Target, the bromodomain of human BAZ1A: GGVHELSAFEQLVVELVRHDDSWPFLKLVSKIQVPDYYDIIKKPIALNIIREKVNKCEYKLASEFIDDIELMFSNCFEYNPRNTSEAKAGTRLQAFFHIQAQKL

Starting antibody Fv: VH: QVQLVESGGGVVQPGRSLRLSCAASGFTFSSYAMHWVRQAPGKGLEWVAVISYDSSKKYSVDSVKGRFTISRDNSKNTLFLQMNSLRAEDTAVYYCARIPYYRGGTYFDPWGQGTTVTVSS VL: QSVLTQPPSVSAAPGQKVTISCSGSSSNIGNEYVSWYQQLPGTAPKLLIYENNKRPSGIPDRFSGSKSGTSTTLGITGLQTGDEADYYCATWDDSLSGYVFGGGTKLTVL

Here is the predicted structure of the unmutated complex.
């Protein structure tokens, strides 16, 4: 908990954002670009939202932070077929996240 | 063959209305969002509007908002653009186009052949 | 004014190679897939390149696409007179919440 743990969450989010495969996850999917997205995905989340929650100290436990990151990937796999560029990027970024999350 | 065929263009005076139609064949029309894209004479392409597969969501560029209405009839595999309060700057070839992936995408394929709208006094 | 900037024209002799550039920003090309369209005189646009560098069935491999940062490039080798057309890049722009096209590049084969 505390300030040290919040710094670790921020550091991990920065690493995710800098990863080459972060492009599908940087911000919420546009309902204009993808009109059916929010008919399918009911708990939308993206890296910019997670980063804001870290900055506002909204995560009380590391598990809450990890749950939001995993929700982000789960949404990607639910919306996108596995052979799409979005799903492949999600698979690679999730693997990277699991390595980085060992530091928590 | 996947095909889109537009109709309903013509020459009209400013302030008048036209309704464009786009007949689709060769694919499951009701599974796709559909788009209108226009091209003014001697100019580039401009995206105009999109409608979701079930008509529940419709969006358009600011320049036509309130004047143009996109709609569809899935039972007839037909897309429409109702154009009201037409202005000279609406003069263009109007194309209907599909984005091939149901859950959104980043490219248009196929395009119709276009129908010409000329707004002049 | 086009959000995506293309040269207004390019030219080269038959058999040669050209590249057509398309410059944008982080609100479009930098974070979105790019597509390219060929528009032959008097015809509708036709998809040439999707997802930055992929070709649909029927497009020969002398057409290629690439993307780096906020810029994208269409390459055409082995130029033929039938390649004379206008070429447009396109992508989604998050700031405008809409699809955007480049201003178009007229290719002349001399």
């Amino acid at each position: 908990g505390g300030v040290h743990e919040l710094s670790a969450f921020e550091q991990l989010v920065v690493e995710l954002v800098r990863h080459d495969d972060s492009w599908p996850f940087l911000k919420l999917v546009s309902k204009i670009q993808v009109p059916d997205y929010y008919d399918i995905i009911k708990k939308p989340i993206a890296l910019n939202i997670i980063r804001e929650k870290v900055n506002k100290c909204e995560y009380k436990l590391a598990s809450e932070f990890i749950d939001d990151i995993e929700l982000m990937f789960s949404n990607c796999f639910e919306y996108n077929p596995r052979n799409t560029s979005e799903a492949k990027a999600g698979t690679r970024l999730q693997a990277f996240f699991h390595i980085q999350a060992q530091k928590l | 063959q996947v095909q889109l065929v537009e109709s309903g263009g013509g020459v009209v005076q400013p302030g008048r209305s036209l309704r464009l139609s786009c007949a689709a064949s060769g694919f499951t029309f009701s599974s796709y969002a559909m788009h209108w894209v226009r091209q003014a004479p001697g100019k580039g392409l401009e995206w105009v509007a999109v409608i979701s597969y079930d008509s529940s969501k419709k969006y358009s560029v600011d320049s036509v908002k309130g004047r143009f209405t996109i709609s569809r009839d899935n039972s007839k595999n037909t897309l429409f653009l109702q154009m009201n309060s037409l202005r000279a700057e609406d003069t263009a070839v109007y194309y209907c186009a599909r984005i091939p992936y149901y859950r959104g995408g980043t490219y248009f394929d196929p395009w119709g052949q276009g129908t010409t709208v000329t707004v002049s006094s | 004014q086009s959000v995506l900037t293309q040269p207004p024209s390019v030219s080269a002799a038959p058999g040669q190679k050209v590249t057509i550039s398309c410059s944008g920003s982080s609100s479009n090309i930098g974070n979105e897939y790019v597509s390219w369209y060929q528009q032959l005189p008097g015809t509708a646009p036709k998809l040439l390149i999707y997802e930055n560098n992929k070709r649909p069935s029927g497009i020969p491999d002398r057409f290629s696409g690439s993307k780096s940062g906020t810029s994208t490039t269409l390459g055409i080798t082995g130029l033929q007179t039938g390649d004379e057309a206008d070429y447009y890049c396109a992508t989604w722009d998050d700031s405008l919440s809409g699809y955007v096209f480049g201003g178009g590049t007229k290719l002349t084969v001399l």

The site spans target loops carrying W23, K27, S30 to D36, N80 and P81, and helices carrying D39, Y79, S85 and E86. Numbering is sequential along each chain. Binder residues are marked heavy or light, and unmarked residues are the target's. All structures and binding outcomes are computed predictions, with no experiment behind them. Each mutant is built on the best design so far, the incumbent.

Q: What do heavy Y53→K, Y59→P and R103→F with light Y33→H and E51→L do to affinity?

A: They lower predicted affinity. The original residues touch D36, K31, I32, Y79, W23 and S85, so much of the interface changes at once. The mutant cannot be placed reliably, and no single mutation can be blamed.

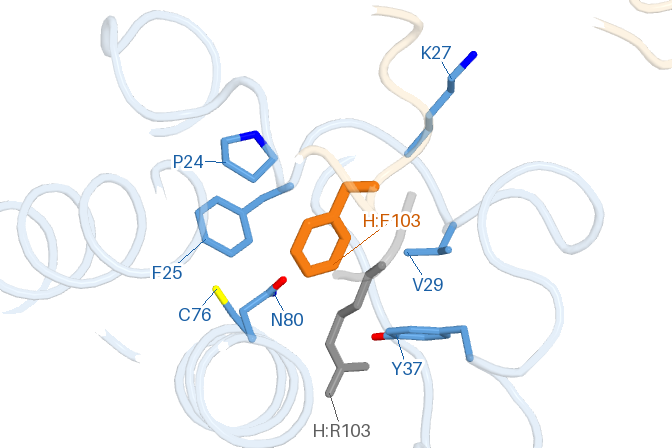
Heavy R103→F near target P24, Y37 and N80, old binder overlaid on the new pose, with the old side chain gray, the new orange and target residues blue. The close-ups each come from a single predicted structure, whose polar contacts are dashed; the text counts only contacts that most of the models share.

Q: Following heavy D54→E, S55→G, K57→D, Y101→R and R103→Y, how does the mutant compare with the incumbent?

A: It is predicted to bind better and becomes the incumbent. Charge reversal at heavy 57 in CDR-H2 trades a salt bridge with D39 for one with K31, though heavy D57 and E54 both sit near acidic D39. In CDR-H3, heavy 103 leaves Y79 to rest against P81. Heavy 55 and 101 make no lasting contact, and the gain belongs to the set.

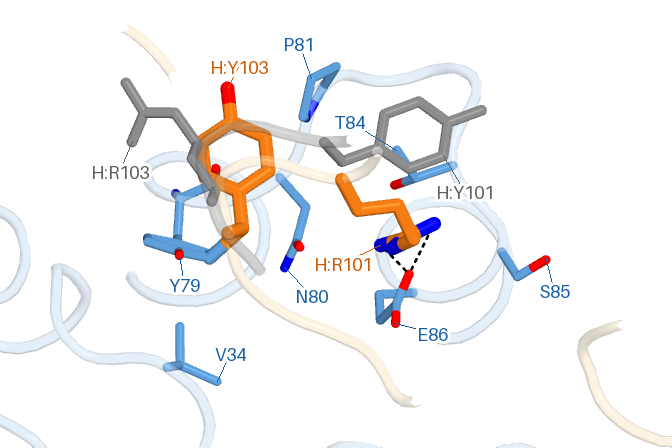
Heavy R103→Y and Y101→R near target Y79, P81 and E86.

Q: Which direction does binding move with heavy R101→Y, Y103→S and G104→M?

A: Predicted binding stays flat, and the incumbent remains. Heavy 103 gives up P81, while methionine at heavy 104 nestles against V29, Y37, Y79 and E86, where glycine only grazes Q33. Loss and gain may cancel.

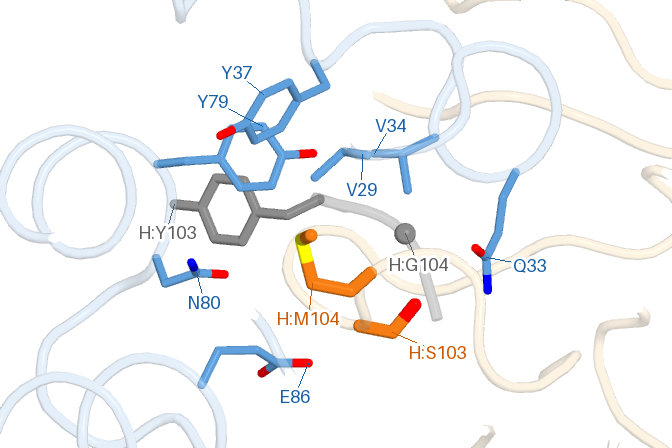
Heavy G104→M and Y103→S near target V29, Y37, Y79 and E86.

Q: What happens to binding in the heavy R101→Y, Y103→S, G104→L mutant?

A: It is predicted to fall, so the mutant is dropped. Only heavy 104 differs from the previous mutant. Leucine meets E86 and hydrogen-bonds to Q33 through its backbone, but misses V29, Y37 and Y79. Its branched side chain may fit less well than flexible methionine.

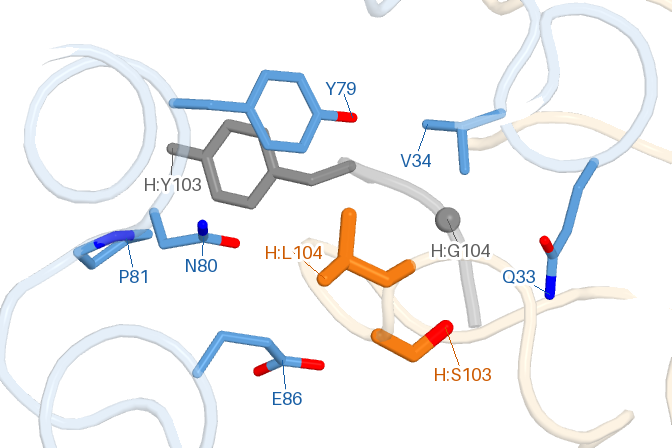
Heavy G104→L and Y103→S near target Q33, Y79 and E86.

Q: What do heavy V50→M and Y103→V with light W92→S and Y99→Q do to affinity?

A: They lower predicted affinity sharply and are discarded. The mutant loses the rings of heavy Y103, which covers P81, light W92, which covers S30, I32 and Q33, and light Y99, which hydrogen-bonds to the Q33 backbone. That is a plausible cause, but there is no dependable pose to check it against.

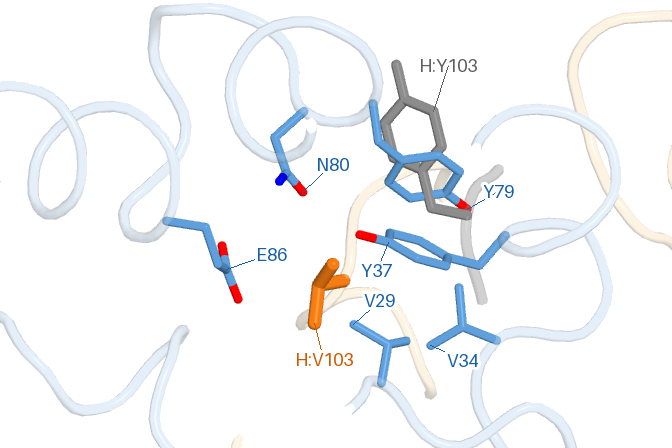
Heavy Y103→V near target V34, Y37 and Y79, old binder overlaid on the new pose.

Q: Following heavy R101→Y, Y103→S and G104→R with light Y33→W, how does the mutant compare with the incumbent?

A: It binds slightly better in the model and takes over. Heavy Y101 picks up P81 and hydrogen-bonds to the Y79 backbone, heavy S103 bonds to N80, and heavy R104 reaches both the P24 backbone and E86. In CDR-L1, the larger ring at light 33 adds S85 and E86 to its W23 contact. Either loop could supply the gain.

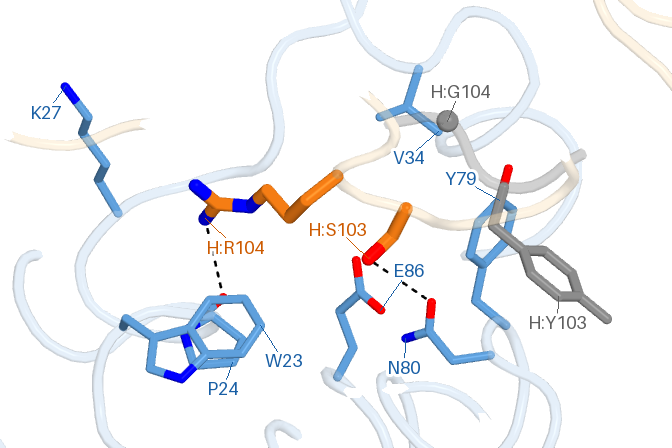
Heavy G104→R and Y103→S near target P24, N80 and E86, old binder overlaid on the new pose.

Q: Which direction does binding move with light W33→Y and D94→E?

A: Predicted binding moves downward, and the incumbent stays. Tyrosine keeps W23 but loses S85 and E86, while the longer acid preserves the salt bridge with K27. Lost packing is the visible change, though either mutation could be responsible.

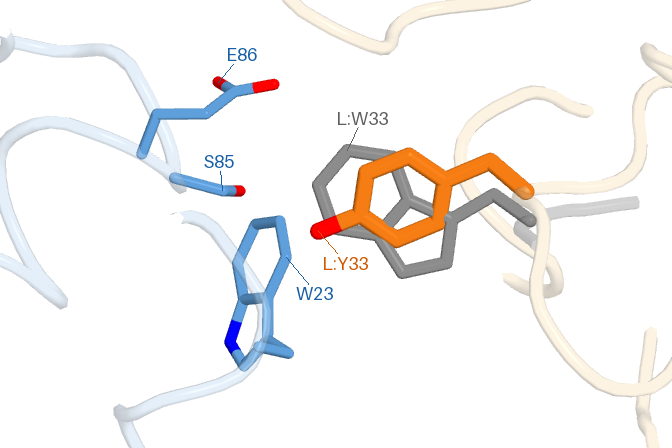
Light W33→Y beside target W23, S85 and E86.

Q: What happens to binding in the heavy E54→K, light W33→Y mutant?

A: It is expected to stay put, and neither mutation is kept. Tyrosine sheds the same contacts as before, and heavy K54 just brushes D39. A positive charge near that acid may offset the loss, or the previous drop may owe more to light D94→E.

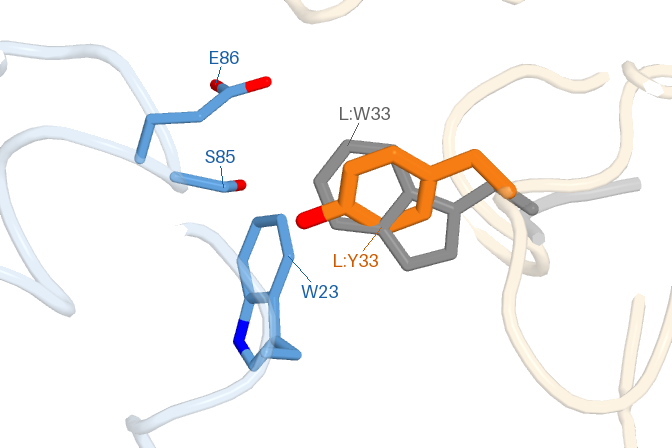
Light W33→Y with target W23, S85 and E86.

Q: What do heavy E54→S, S56→K and Y101→S with light S97→D do to affinity?

A: They raise predicted affinity slightly, and all carry forward. Heavy K56 forms a new salt bridge with D39 as the acid at heavy 54 disappears, which should suit this negative patch. Light D97 settles against I32. Heavy 101 lets go of Y79 and P81, perhaps limiting the benefit.

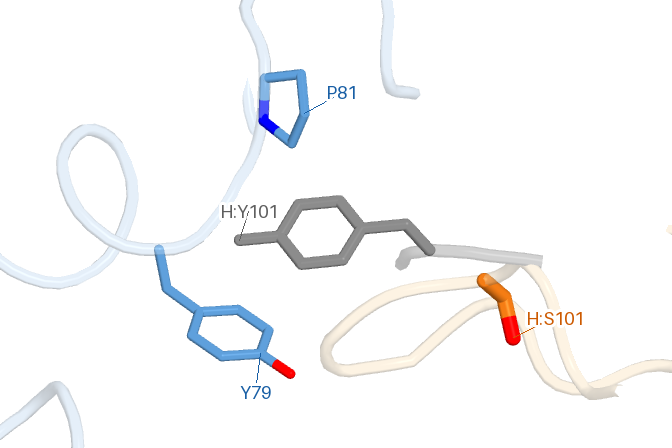
Heavy Y101→S beside target Y79 and P81.

Q: Following heavy I99→T and G105→A with light W33→F and G98→A, how does the mutant compare with the incumbent?

A: It is predicted to bind better and replaces it. Light F33 touches W23 and S85 just as the incumbent's tryptophan does, heavy A105 skims Q33, and heavy T99 and light A98 have no stable target partner. The contacts do not explain the gain, though replacing glycines may stiffen the loops.

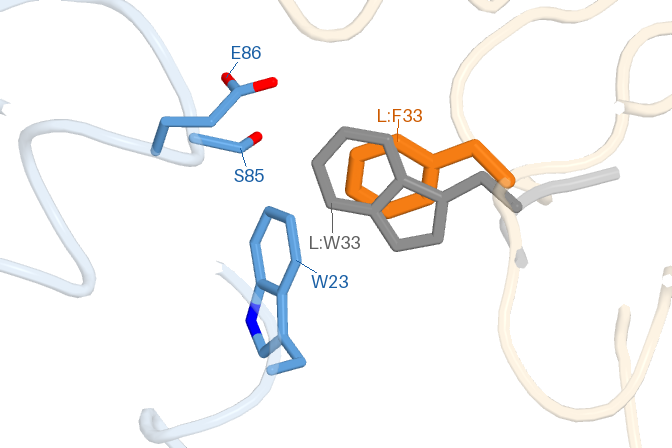
Light W33→F beside target W23, S85 and E86.

Q: Which direction does binding move with heavy V50→M and light F33→I?

A: Predicted binding moves steeply downward, and both are rejected. Heavy 50 still lies against P35, but light 33 loses S85. Elsewhere, heavy R104 loses its E86 packing and approaches positive K27. Light 33 may need a flat ring, or methionine may crowd the interface, since heavy V50→M also features in the earlier steep drop.

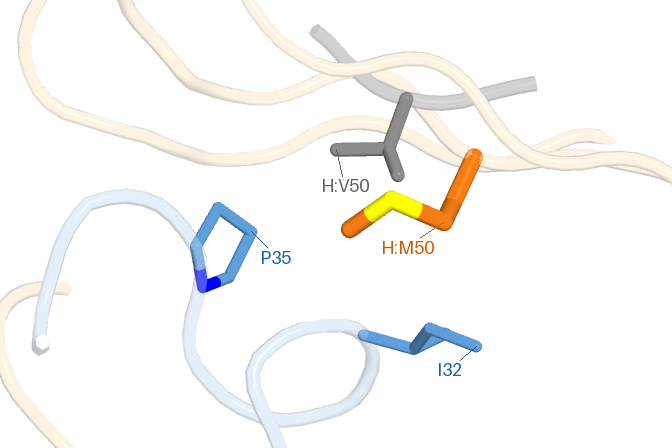
Heavy V50→M beside target I32 and P35.

Q: What happens to binding with heavy S103→R and R104→S plus light E32→N?

A: It is predicted to hold steady, so the incumbent stays. Arginine, now at heavy 103, hydrogen-bonds to the W23 backbone, and heavy S104 bonds to E86. However, light 32 loses its hydrogen bond to Q33, and light D94 loses its salt bridge with K27. The light chain may give back what the heavy chain gains.

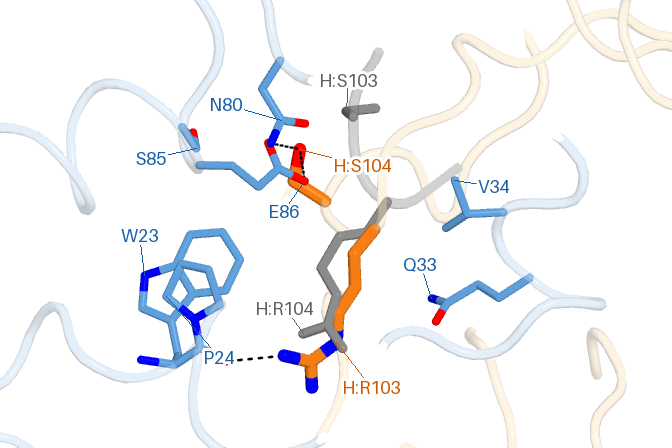
Heavy S103→R and R104→S near target W23, Q33 and E86.

Q: What does heavy Y107→H do to affinity?

A: Nothing meaningful is predicted, and it is not kept. Neither ring engages the target steadily from this CDR-H3 position, which probably explains the tolerance despite shifts in the contacts of heavy Y53 and Y102.

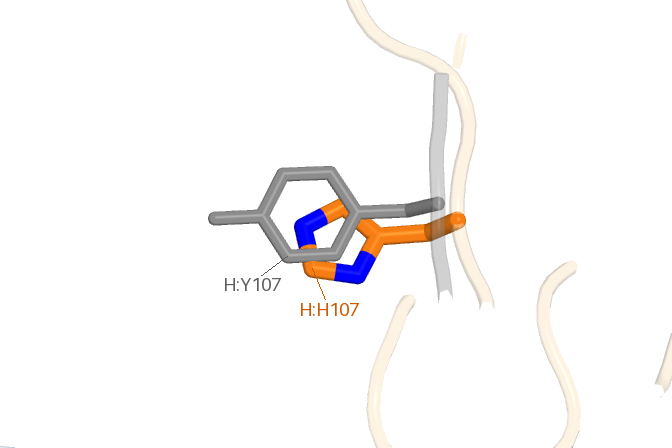
Heavy Y107→H, with no target residue close enough to draw.

Q: Following heavy T99→K, S103→R and R104→S, how does the mutant compare with the incumbent?

A: It is predicted to bind better and becomes the incumbent. Where serine makes only glancing contacts, heavy R103 lies against W23 and Q33 and hydrogen-bonds to the W23 backbone. Heavy S104 holds E86 through both backbone and hydroxyl. The same swap is neutral alongside light E32→N, so the difference may come from keeping light E32 or from adding heavy K99, which only grazes Q33.

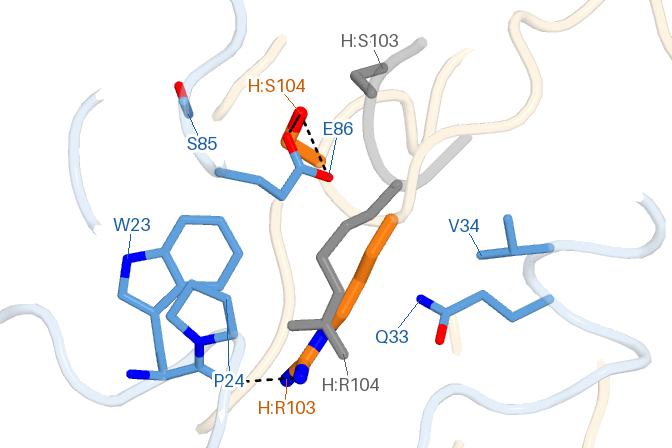
Heavy S103→R and R104→S near target W23, Q33 and E86, old binder overlaid on the new pose.

This mutant is the best design overall, predicted to bind far better than the start, with a confidently modelled interface: VH: QVQLVESGGGVVQPGRSLRLSCAASGFTFSSYAMHWVRQAPGKGLEWVAVISYSGKDKYSVDSVKGRFTISRDNSKNTLFLQMNSLRAEDTAVYYCARKPSYRSATYFDPWGQGTTVTVSS VL: QSVLTQPPSVSAAPGQKVTISCSGSSSNIGNEFVSWYQQLPGTAPKLLIYENNKRPSGIPDRFSGSKSGTSTTLGITGLQTGDEADYYCATWDDSLDAYVFGGGTKLTVL

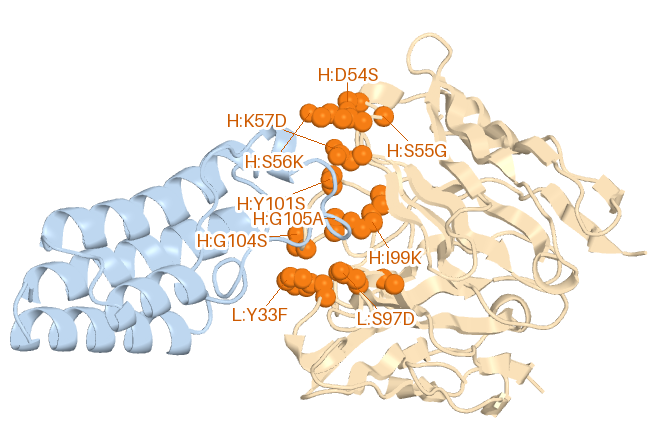
The final complex, target pale blue and binder pale orange, with side chains that differ from the start as orange spheres.

The predictions favor a binder that combines aromatic packing with matched charges, although the gains all come from grouped mutations. Rings carry much of the interface: heavy Y53 on D36, heavy Y59 on K31, I32 and P35, heavy Y102 on Y79, P81 and T84, light F33 on W23 and S85, and light W92 and Y99 around Q33. In CDR-H3, the favored arrangement has arginine at heavy 103 reaching W23, with small hydrogen-bonding serines at heavy 101 for D36 and Y79 and at heavy 104 for E86. A lysine at heavy 56 complements D39, while acids at light 94, 32 and 51 serve K27, Q33 and S85, respectively.

The predictions disfavor removing several interface rings at once and placing leucine at heavy 104. Methionine at heavy 50 and isoleucine at light 33 are also suspect, though neither is tested alone.